Stepwise Redesign of a Minibinder against the tRNA-Specific Adenosine Deaminase of Opitutae

The most distinctive residue of this site is a glutamate in an exposed loop, which lies close to an aspartate and gives that edge of the target a strongly acidic character. The target is a tRNA-specific adenosine deaminase from Opitutae, possibly shown here as a single domain; enzymes of this family convert adenosine to inosine in tRNA. All structures discussed are computed models, and the direction of each change in binding is likewise a computed prediction that no measurement has confirmed.

Target sequence: MNDKQACEALRMVNSLAAKAKNNGKHPFAAVLLAEDTETILLSACNVSTVKHAEIELVRKAAEIYDSEFLWRCTLVTNFEPCAMCTGAIYWANVGRIVYGASETELIKLTGTHKENPTLRMPCREIIKAGAKQIQVLGPYDCVQGEILELHRNFWL

Starting design, a minibinder of 87 residues: QSLTVEVDSPNVEAFVAYKLHDDGTVTFTIRYRNKDDPDSKWKDKEVTVPIGKGPPLHLEIEVEVKDSDGKGEVEQVIITADYDFNQ

Structure prediction before any mutation:
């Protein structure tokens, strides 16, 4: 998956996050792409404190697709997955993660907001601790500004 | 740019994947099974429909999966597409 494909997929995910924001939800979203990087298998937005977009996505994906199929898939999400979500992606056996904006950048926007007490654990460090060769792509400058702008006044 | 999937049966779970093609068609893959049978295998139905040529400015797709007799078999799939193209 090249940078152009990643940026295009991340813009699509960010449009889903914008739609969630317009409906009064936290502006986070994720999609699962098939091996062709074009077929949209599933999409999700945040539901609750534990039901993050990535969690909802991989829980459904694991019910529908076997682990060998998911190894060839790509999870695209607008922000770097937190430690909980990264662990779920790892166990679901999704072979590629693409994120637009880092968790560090999200922390700058949310500050000490009690509804987002982040763990400050990069997803690459969690993947590195395991035996699976999950590919992690991101952040991407092509979309980071657009993603961060969606959140800029949301947490005030 | 949105896809909504509704299932009207307590006995069926269903998921929909989709791909937009350059020729102005969309291919949907509906993957479904009977929830009450733990040994039930996933079944696939594939449908390709025209929506228009060129990149859409707005595209909404609704997919409704019907199991009208409640036996955990898909009897009908209804696809409704609302779209808008360049001005």
């Amino acid at each position: 998956m090249n940078d152009k494909q990643a940026c295009e997929a991340l813009r699509m995910v960010n449009s889903l996050a914008a739609k969630a924001k317009n409906n009064g939800k936290h502006p986070f979203a994720a999609v699962l792409l098939a091996e062709d990087t074009e077929t949209i298998l599933l999409s999700a937005c945040n539901v609750s404190t534990v039901k993050h977009a990535e969690i909802e996505l991989v829980r459904k994906a694991a019910e529908i697709y076997d682990s060998e199929f998911l190894w060839r898939c790509t999870l695209v999400t607008n922000f770097e997955p937190c430690a909980m979500c990264t662990g779920a992606i790892y166990w679901a056996n999704v072979g590629r993660i693409v994120y637009g904006a880092s968790e560090t950048e999200l922390i700058k926007l949310t500050g000490t907001h009690k509804e987002n007490p982040t763990l400050r654990m990069p997803c690459r460090e969690i993947i590195k601790a395991g035996a699976k060769q999950i590919q992690v792509l991101g952040p991407y400058d092509c979309v980071q500004g657009e993603i961060l702008e969606l959140h800029r006044n949301f947490w005030l | 740019q949105s896809l909504t999937v509704e299932v009207d049966s307590p006995n069926v779970e269903a998921f929909v994947a989709y791909k937009l093609h350059d020729d102005g068609t969309v291919t949907f893959t509906i993957r479904y099974r009977n929830k009450d049978d733990p040994d039930s295998k996933w079944k696939d139905k594939e449908v390709t429909v025209p929506i228009g040529k060129g990149p859409p400015l707005h595209l909404e797709i609704e997919v409704e999966v019907k199991d009208s007799d409640g036996k955990g078999e898909v009897e009908q799939v209804i696809i409704t597409a609302d779209y808008d193209f360049n001005q």

The glutamate is Glu38 and its acidic neighbour is Asp36. Beside them run a strand containing Ile40, Leu41, Leu42 and Ser43, a helical face with Met12, Leu16 and the target's own Lys19, and a patch formed by Glu63, Ile64 and Tyr65. In the starting model, the binder's strand 2 covers much of this surface. Binder Lys19 forms salt bridges with Asp36 and Glu38, binder Tyr18 pairs backbone to backbone with Ile40, and binder Ala17 rests on Leu41. Binder Phe15 and Trp42 both pack on Ile64, where Arg31, on strand 3, also hydrogen-bonds to the backbone. Each step below is compared with the baseline, meaning the best design so far.

The first step combines three swaps, S2F, F15H and H58K. As long as they are included together, the binder is predicted to outbind the baseline. Ser2, in the N-terminal loop, had hydrogen-bonded to the target's Lys19; Phe2 instead packs on Leu16. On strand 2, Phe15 had packed on Lys60 and Ile64, and His15 keeps only Ile64. Residue 58, on strand 5, has no steady target contact before or after. The gain may owe something to the new apolar contact at Leu16, but the three swaps are not separated. All three enter the baseline.

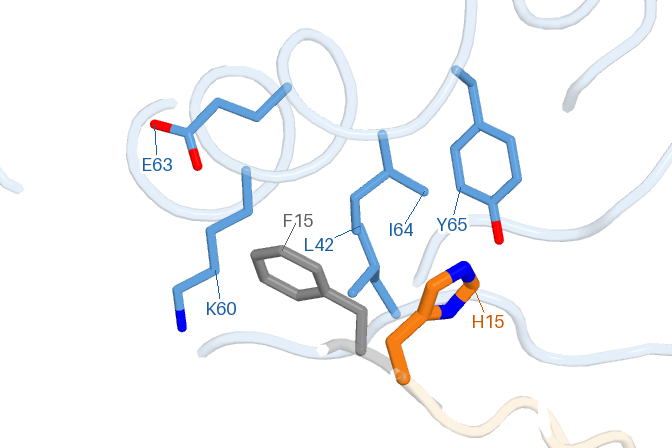
Close-up of F15H, with the old side chain in gray, the new one in orange and target residues Leu42, Lys60, Glu63, Ile64 and Tyr65 in blue. Dashes in these pictures mark polar contacts in a single prediction; the text follows the consensus of the predictions, so the two can differ.

The second step is K19E, on strand 2, a variant predicted to be strongly affinity-lowering. Binder Lys19 had held salt bridges with Asp36 and Glu38 and packed on Glu38. With glutamate there, the model no longer settles on a reliable placement of the binder. The likely reason is charge: a third acidic group replaces the lysine that had balanced the other two. The baseline keeps Lys19.

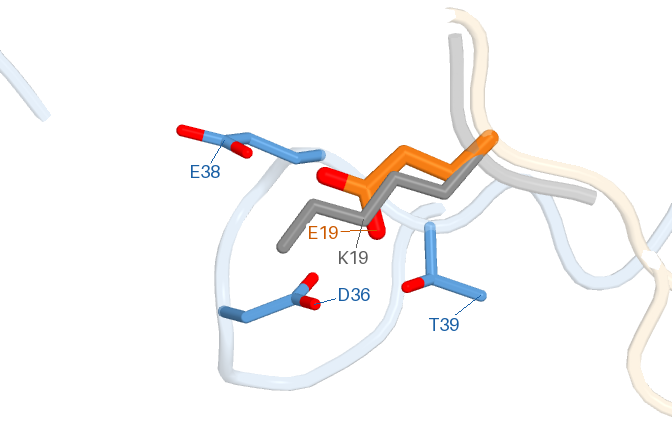
Close-up of K19E, laid onto the earlier design's pose, with target residues Asp36, Glu38 and Thr39.

The third step joins Y18I, K19G and R31S. Where these are made, the binder's predicted affinity slips far below the baseline. Tyr18 had packed on Ile40 and paired with its backbone, Lys19 had held the acidic pair, and Arg31 had only a marginal contact with Tyr65 in this baseline. The variant yields no dependable arrangement, so its new contacts cannot be read. Glycine has no side chain with which to answer Asp36 and Glu38, which probably contributes, though the separate effects of the three swaps remain unknown. None is carried forward.

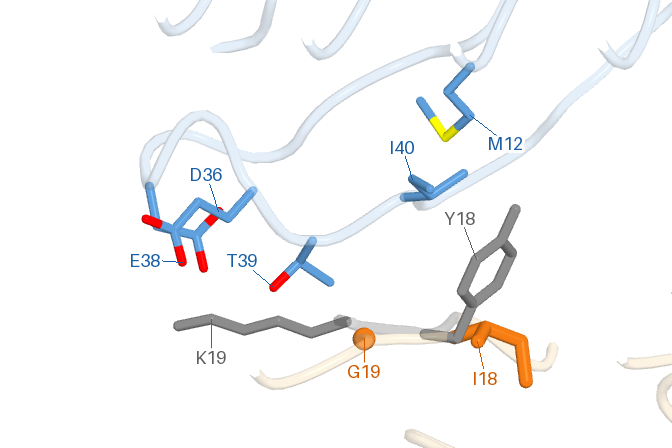
Close-up of K19G and Y18I, laid onto the earlier design's pose, with target residues Met12, Asp36, Glu38, Thr39 and Ile40.

The fourth step is a single swap, S9A, in a loop, and its predicted target affinity is higher than the baseline's. Neither serine nor alanine at this position has a steady contact with the target. The changes appear elsewhere: binder Lys19 packs on Thr39 again, and Arg31 regains its packing on Ile64 and its hydrogen bond to that residue's backbone. The effect therefore seems indirect, and the contacts do not show how residue 9 brings it about. S9A joins the baseline.

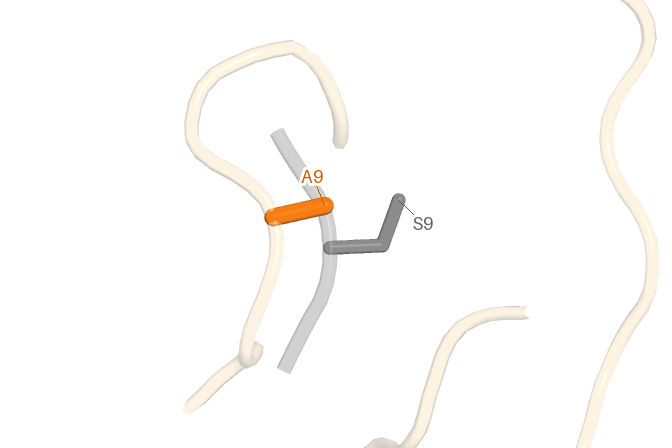
Close-up of S9A, with no target residue close enough to be drawn.

The fifth step is Y18S, on strand 2, and the predicted outcome is a complex about as stable as before. Tyr18 had packed its side chain on Ile40 while its backbone paired with the same residue. Serine gives up the packing but retains the backbone hydrogen bond. This suggests that the backbone pairing matters more here than the aromatic ring. The baseline keeps Tyr18.

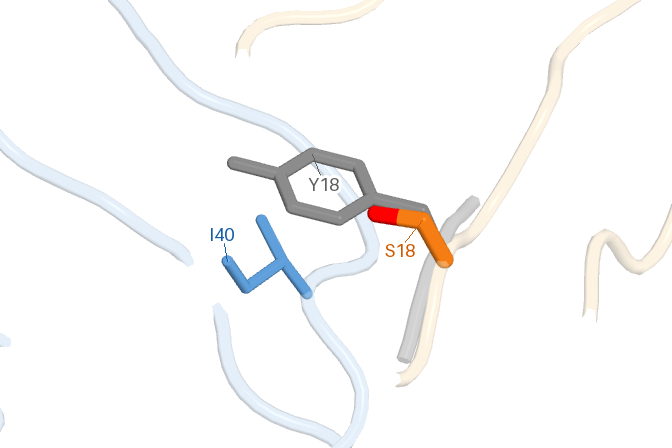
Close-up of Y18S, with target residue Ile40.

The sixth step is L20F, further along strand 2. As long as it is included, the binder is predicted to outbind the baseline. Neither leucine nor phenylalanine at position 20 makes a steady contact of its own. In the new model, however, Phe2 packs on Met12 and Leu16, and binder Asp84 forms a salt bridge with the target's Lys19. The larger aromatic ring may favour this arrangement from a distance, but the contacts do not settle the matter. L20F is carried forward.

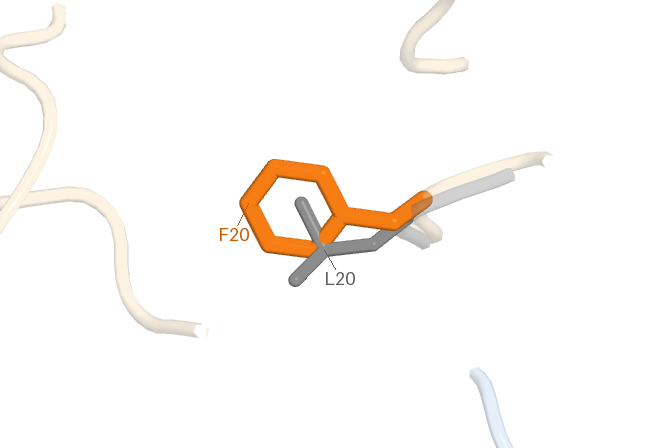
Close-up of L20F, with no target residue close enough to be drawn.

The seventh step groups F2S, H15I and A17D, a combination predicted to be strongly affinity-lowering. In the baseline, Phe2 packs on Met12, Leu16, Val31 and Ile40, His15 packs on Ile64, and Ala17 packs on Leu41. With all three replaced, no trustworthy binding arrangement emerges. Serine is too small and polar to fill the place of Phe2, and aspartate brings a charge to an apolar contact, so either could plausibly contribute. The combination cannot say which matters most, and the baseline is unchanged.

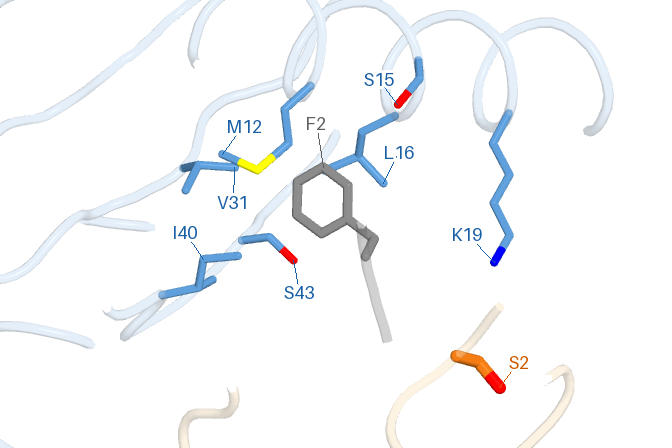
Close-up of F2S, laid onto the earlier design's pose, with target residues Met12, Ser15, Leu16, Lys19, Val31, Ile40 and Ser43.

The eighth step is K66E, on strand 5. Where this swap is made, predicted affinity is preserved at about the baseline's level. Neither the lysine nor the glutamate has a steady target contact, so even a reversal of charge has little to act on directly. The baseline keeps Lys66.

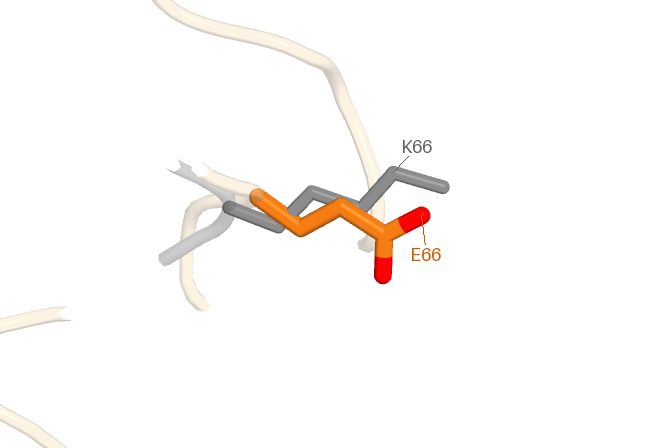
Close-up of K66E, with no target residue close enough to be drawn.

The ninth step combines E13K on strand 2 with V74T and Y83P on strand 6, and its predicted target affinity is higher than the baseline's. None of the three positions has a steady target contact before or after. The one recorded change at the interface is a loss, the salt bridge between binder Asp84 and the target's Lys19. The contacts therefore do not explain the improvement, and it cannot be assigned to any one swap. All three enter the baseline.

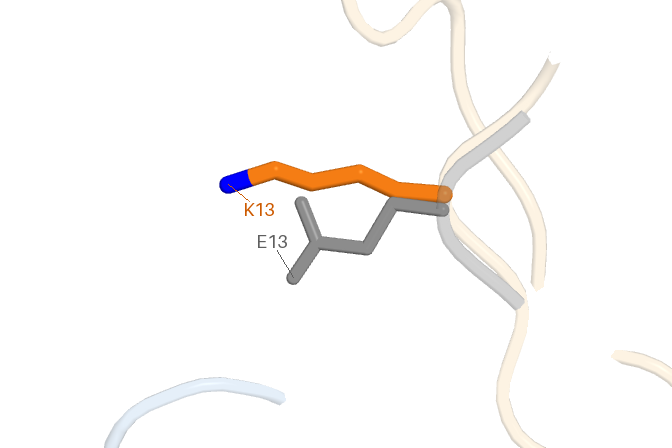
Close-up of E13K, with no target residue close enough to be drawn.

The tenth step makes Q1E, V16F and R31Q together, and the predicted outcome is a greatly destabilized complex. Residue 1 moves from a marginal touch on Met12 and Ile40 to one on the target's Lys19, while residue 16 stays at the margin of Leu41. The larger change is at position 31. Arginine had packed on Ile64 and Tyr65 and hydrogen-bonded to the backbone of Ile64; glutamine keeps only a hydrogen bond to Tyr65. His15 also loses its hydrogen bond to the backbone of Leu41 and its packing on Leu42, and Trp42 loses its hydrogen bond to the backbone of Ile64. Phe20 gains packing on Ile40, which evidently does not compensate. The shorter, uncharged glutamine may be part of the cause, but the swaps are not isolated. The baseline stands.

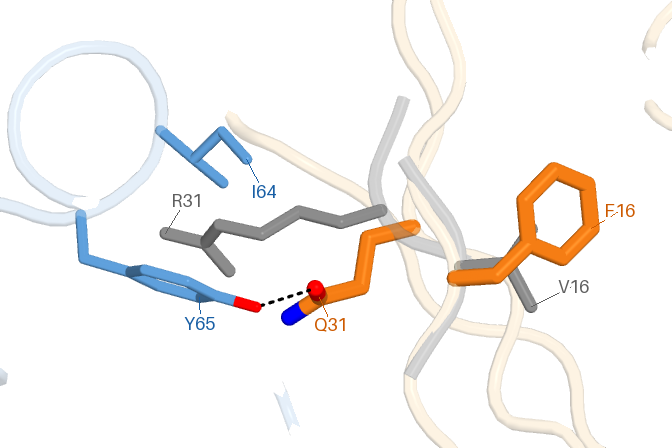
Close-up of R31Q and V16F, with target residues Ile64 and Tyr65.

The eleventh step tests A17D alone. As long as it is included, the binder is predicted to underperform the baseline by a wide margin. Ala17 packs on Leu41; Asp17 packs on both Thr39 and Leu41 and adds a hydrogen bond to Tyr65. Around it, binder Thr4 and Asp84 engage the target's Lys19, while His15 loses Tyr65 and Arg31 loses its packing on Ile64. Counting contacts would not foretell this result. A plausible cost is the placing of a charged group against a leucine. Ala17 remains in the baseline.

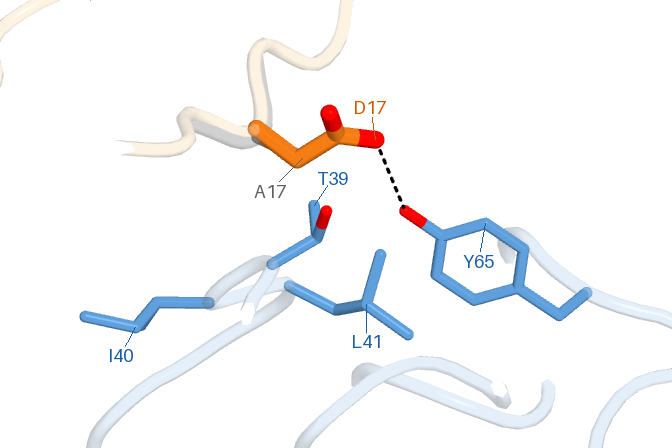
Close-up of A17D, with target residues Thr39, Ile40, Leu41 and Tyr65.

The twelfth step is R31A, on strand 3, a variant predicted to be strongly affinity-lowering. Arg31 packs on Ile64 and Tyr65 and hydrogen-bonds to the backbone of Ile64. Alanine is too short and apolar to replace that hydrogen bond, and the model loses any convincing placement. Since this is a single swap, the predicted loss can be assigned to the arginine. The baseline keeps it.

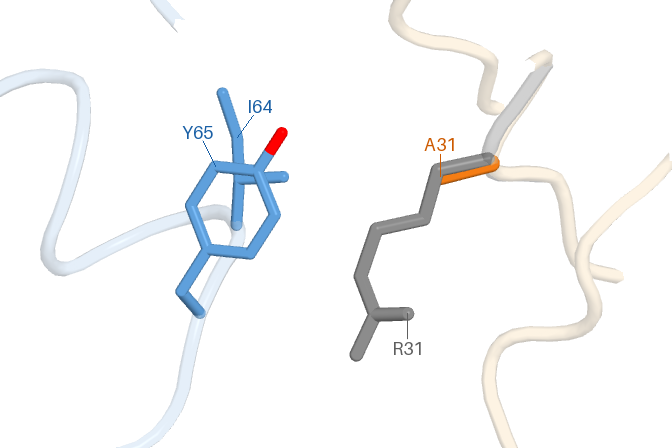
Close-up of R31A, laid onto the earlier design's pose, with target residues Ile64 and Tyr65.

The thirteenth step brings together F2T, H15F and E62K. Where they are made, predicted affinity is preserved at about the baseline's level. Thr2 still packs on Met12 and Leu16 but gives up Val31, Ile40 and Ser43. Phe15 packs on Lys60 and Ile64, whereas His15 had packed on Leu42, Ile64 and Tyr65 and hydrogen-bonded to the backbone of Leu41. Residue 62, on strand 5, touches nothing steadily in either form. New polar contacts appear as well: binder Lys13 with Glu63, and binder Thr4 and Asp84 with the target's Lys19. These may offset what is lost. The baseline does not change.

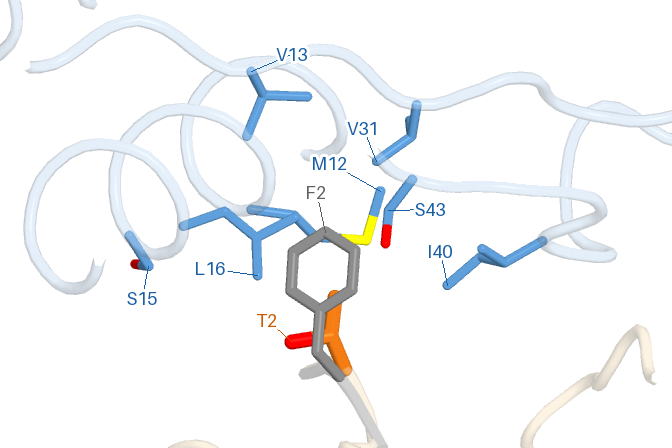
Close-up of F2T, with target residues Met12, Val13, Ser15, Leu16, Val31, Ile40 and Ser43.

The fourteenth step is A17Y, on strand 2, and its predicted target affinity is far lower than the baseline's. Ala17 packs on Leu41, and the tyrosine variant gives no pose that can be relied on. Tyrosine is much larger than alanine, so a lack of room is the likeliest explanation. The baseline retains Ala17.

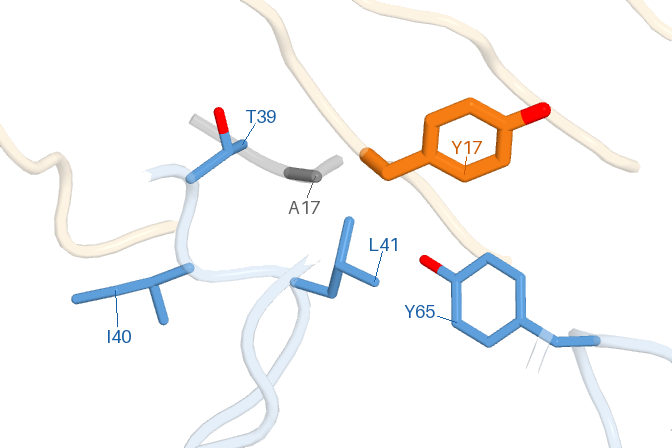
Close-up of A17Y, with target residues Thr39, Ile40, Leu41 and Tyr65.

The fifteenth step combines F2S, H15F and A17D, and the predicted outcome is a severely destabilized complex. The baseline contacts of Phe2 with the helical face, of His15 with Leu41 and Leu42, and of Ala17 with Leu41 can no longer be traced in a credible model. A17D is strongly unfavourable in the predictions even by itself, so it probably accounts for much of the loss; the share of F2S is not resolved. The baseline is left as it was.

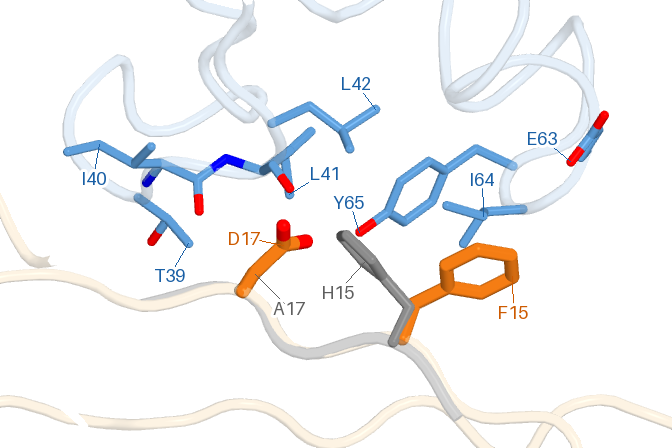
Close-up of H15F and A17D, laid onto the earlier design's pose, with target residues Thr39, Ile40, Leu41, Leu42, Glu63, Ile64 and Tyr65.

The overall best design is therefore the baseline set at the ninth step, which carries S2F, S9A, E13K, F15H, L20F, H58K, V74T and Y83P. It is predicted to bind far better than the starting design.

Final design: QFLTVEVDAPNVKAHVAYKFHDDGTVTFTIRYRNKDDPDSKWKDKEVTVPIGKGPPLKLEIEVEVKDSDGKGETEQVIITADPDFNQ

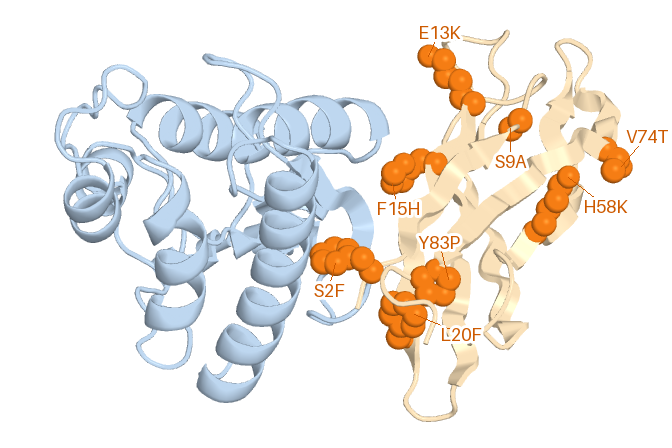
The whole final complex, with the target in pale blue, the binder in pale orange and the side chains that differ from the starting design as orange spheres.

Taken together, the predictions favor a binder that answers the acidic loop with a positive charge. At position 19, lysine meets Asp36 and Glu38; glutamate alone is strongly disfavored, and glycine fails in company with other swaps. Position 31 calls for arginine, which reaches Ile64 and Tyr65: alanine alone is strongly disfavored, and serine and glutamine appear only in combinations that fare badly. Position 17 favors a small, uncharged side chain against Leu41, since both aspartate and tyrosine are strongly disfavored there. At position 18 the backbone pairing with Ile40 seems to count for more than the side chain, as serine is tolerated. Position 2 suits an apolar group facing Met12 and Leu16, and position 15 accepts histidine or phenylalanine, although threonine at 2 and phenylalanine at 15 hold their level only as a joint change. Away from the interface, S9A and L20F are each favored alone for reasons the contacts leave open, which is a reminder that residues without target contacts can still matter. What the predictions advise against is acid beside Asp36 and Glu38, bulk or charge against Leu41, and the loss of the arginine at Ile64.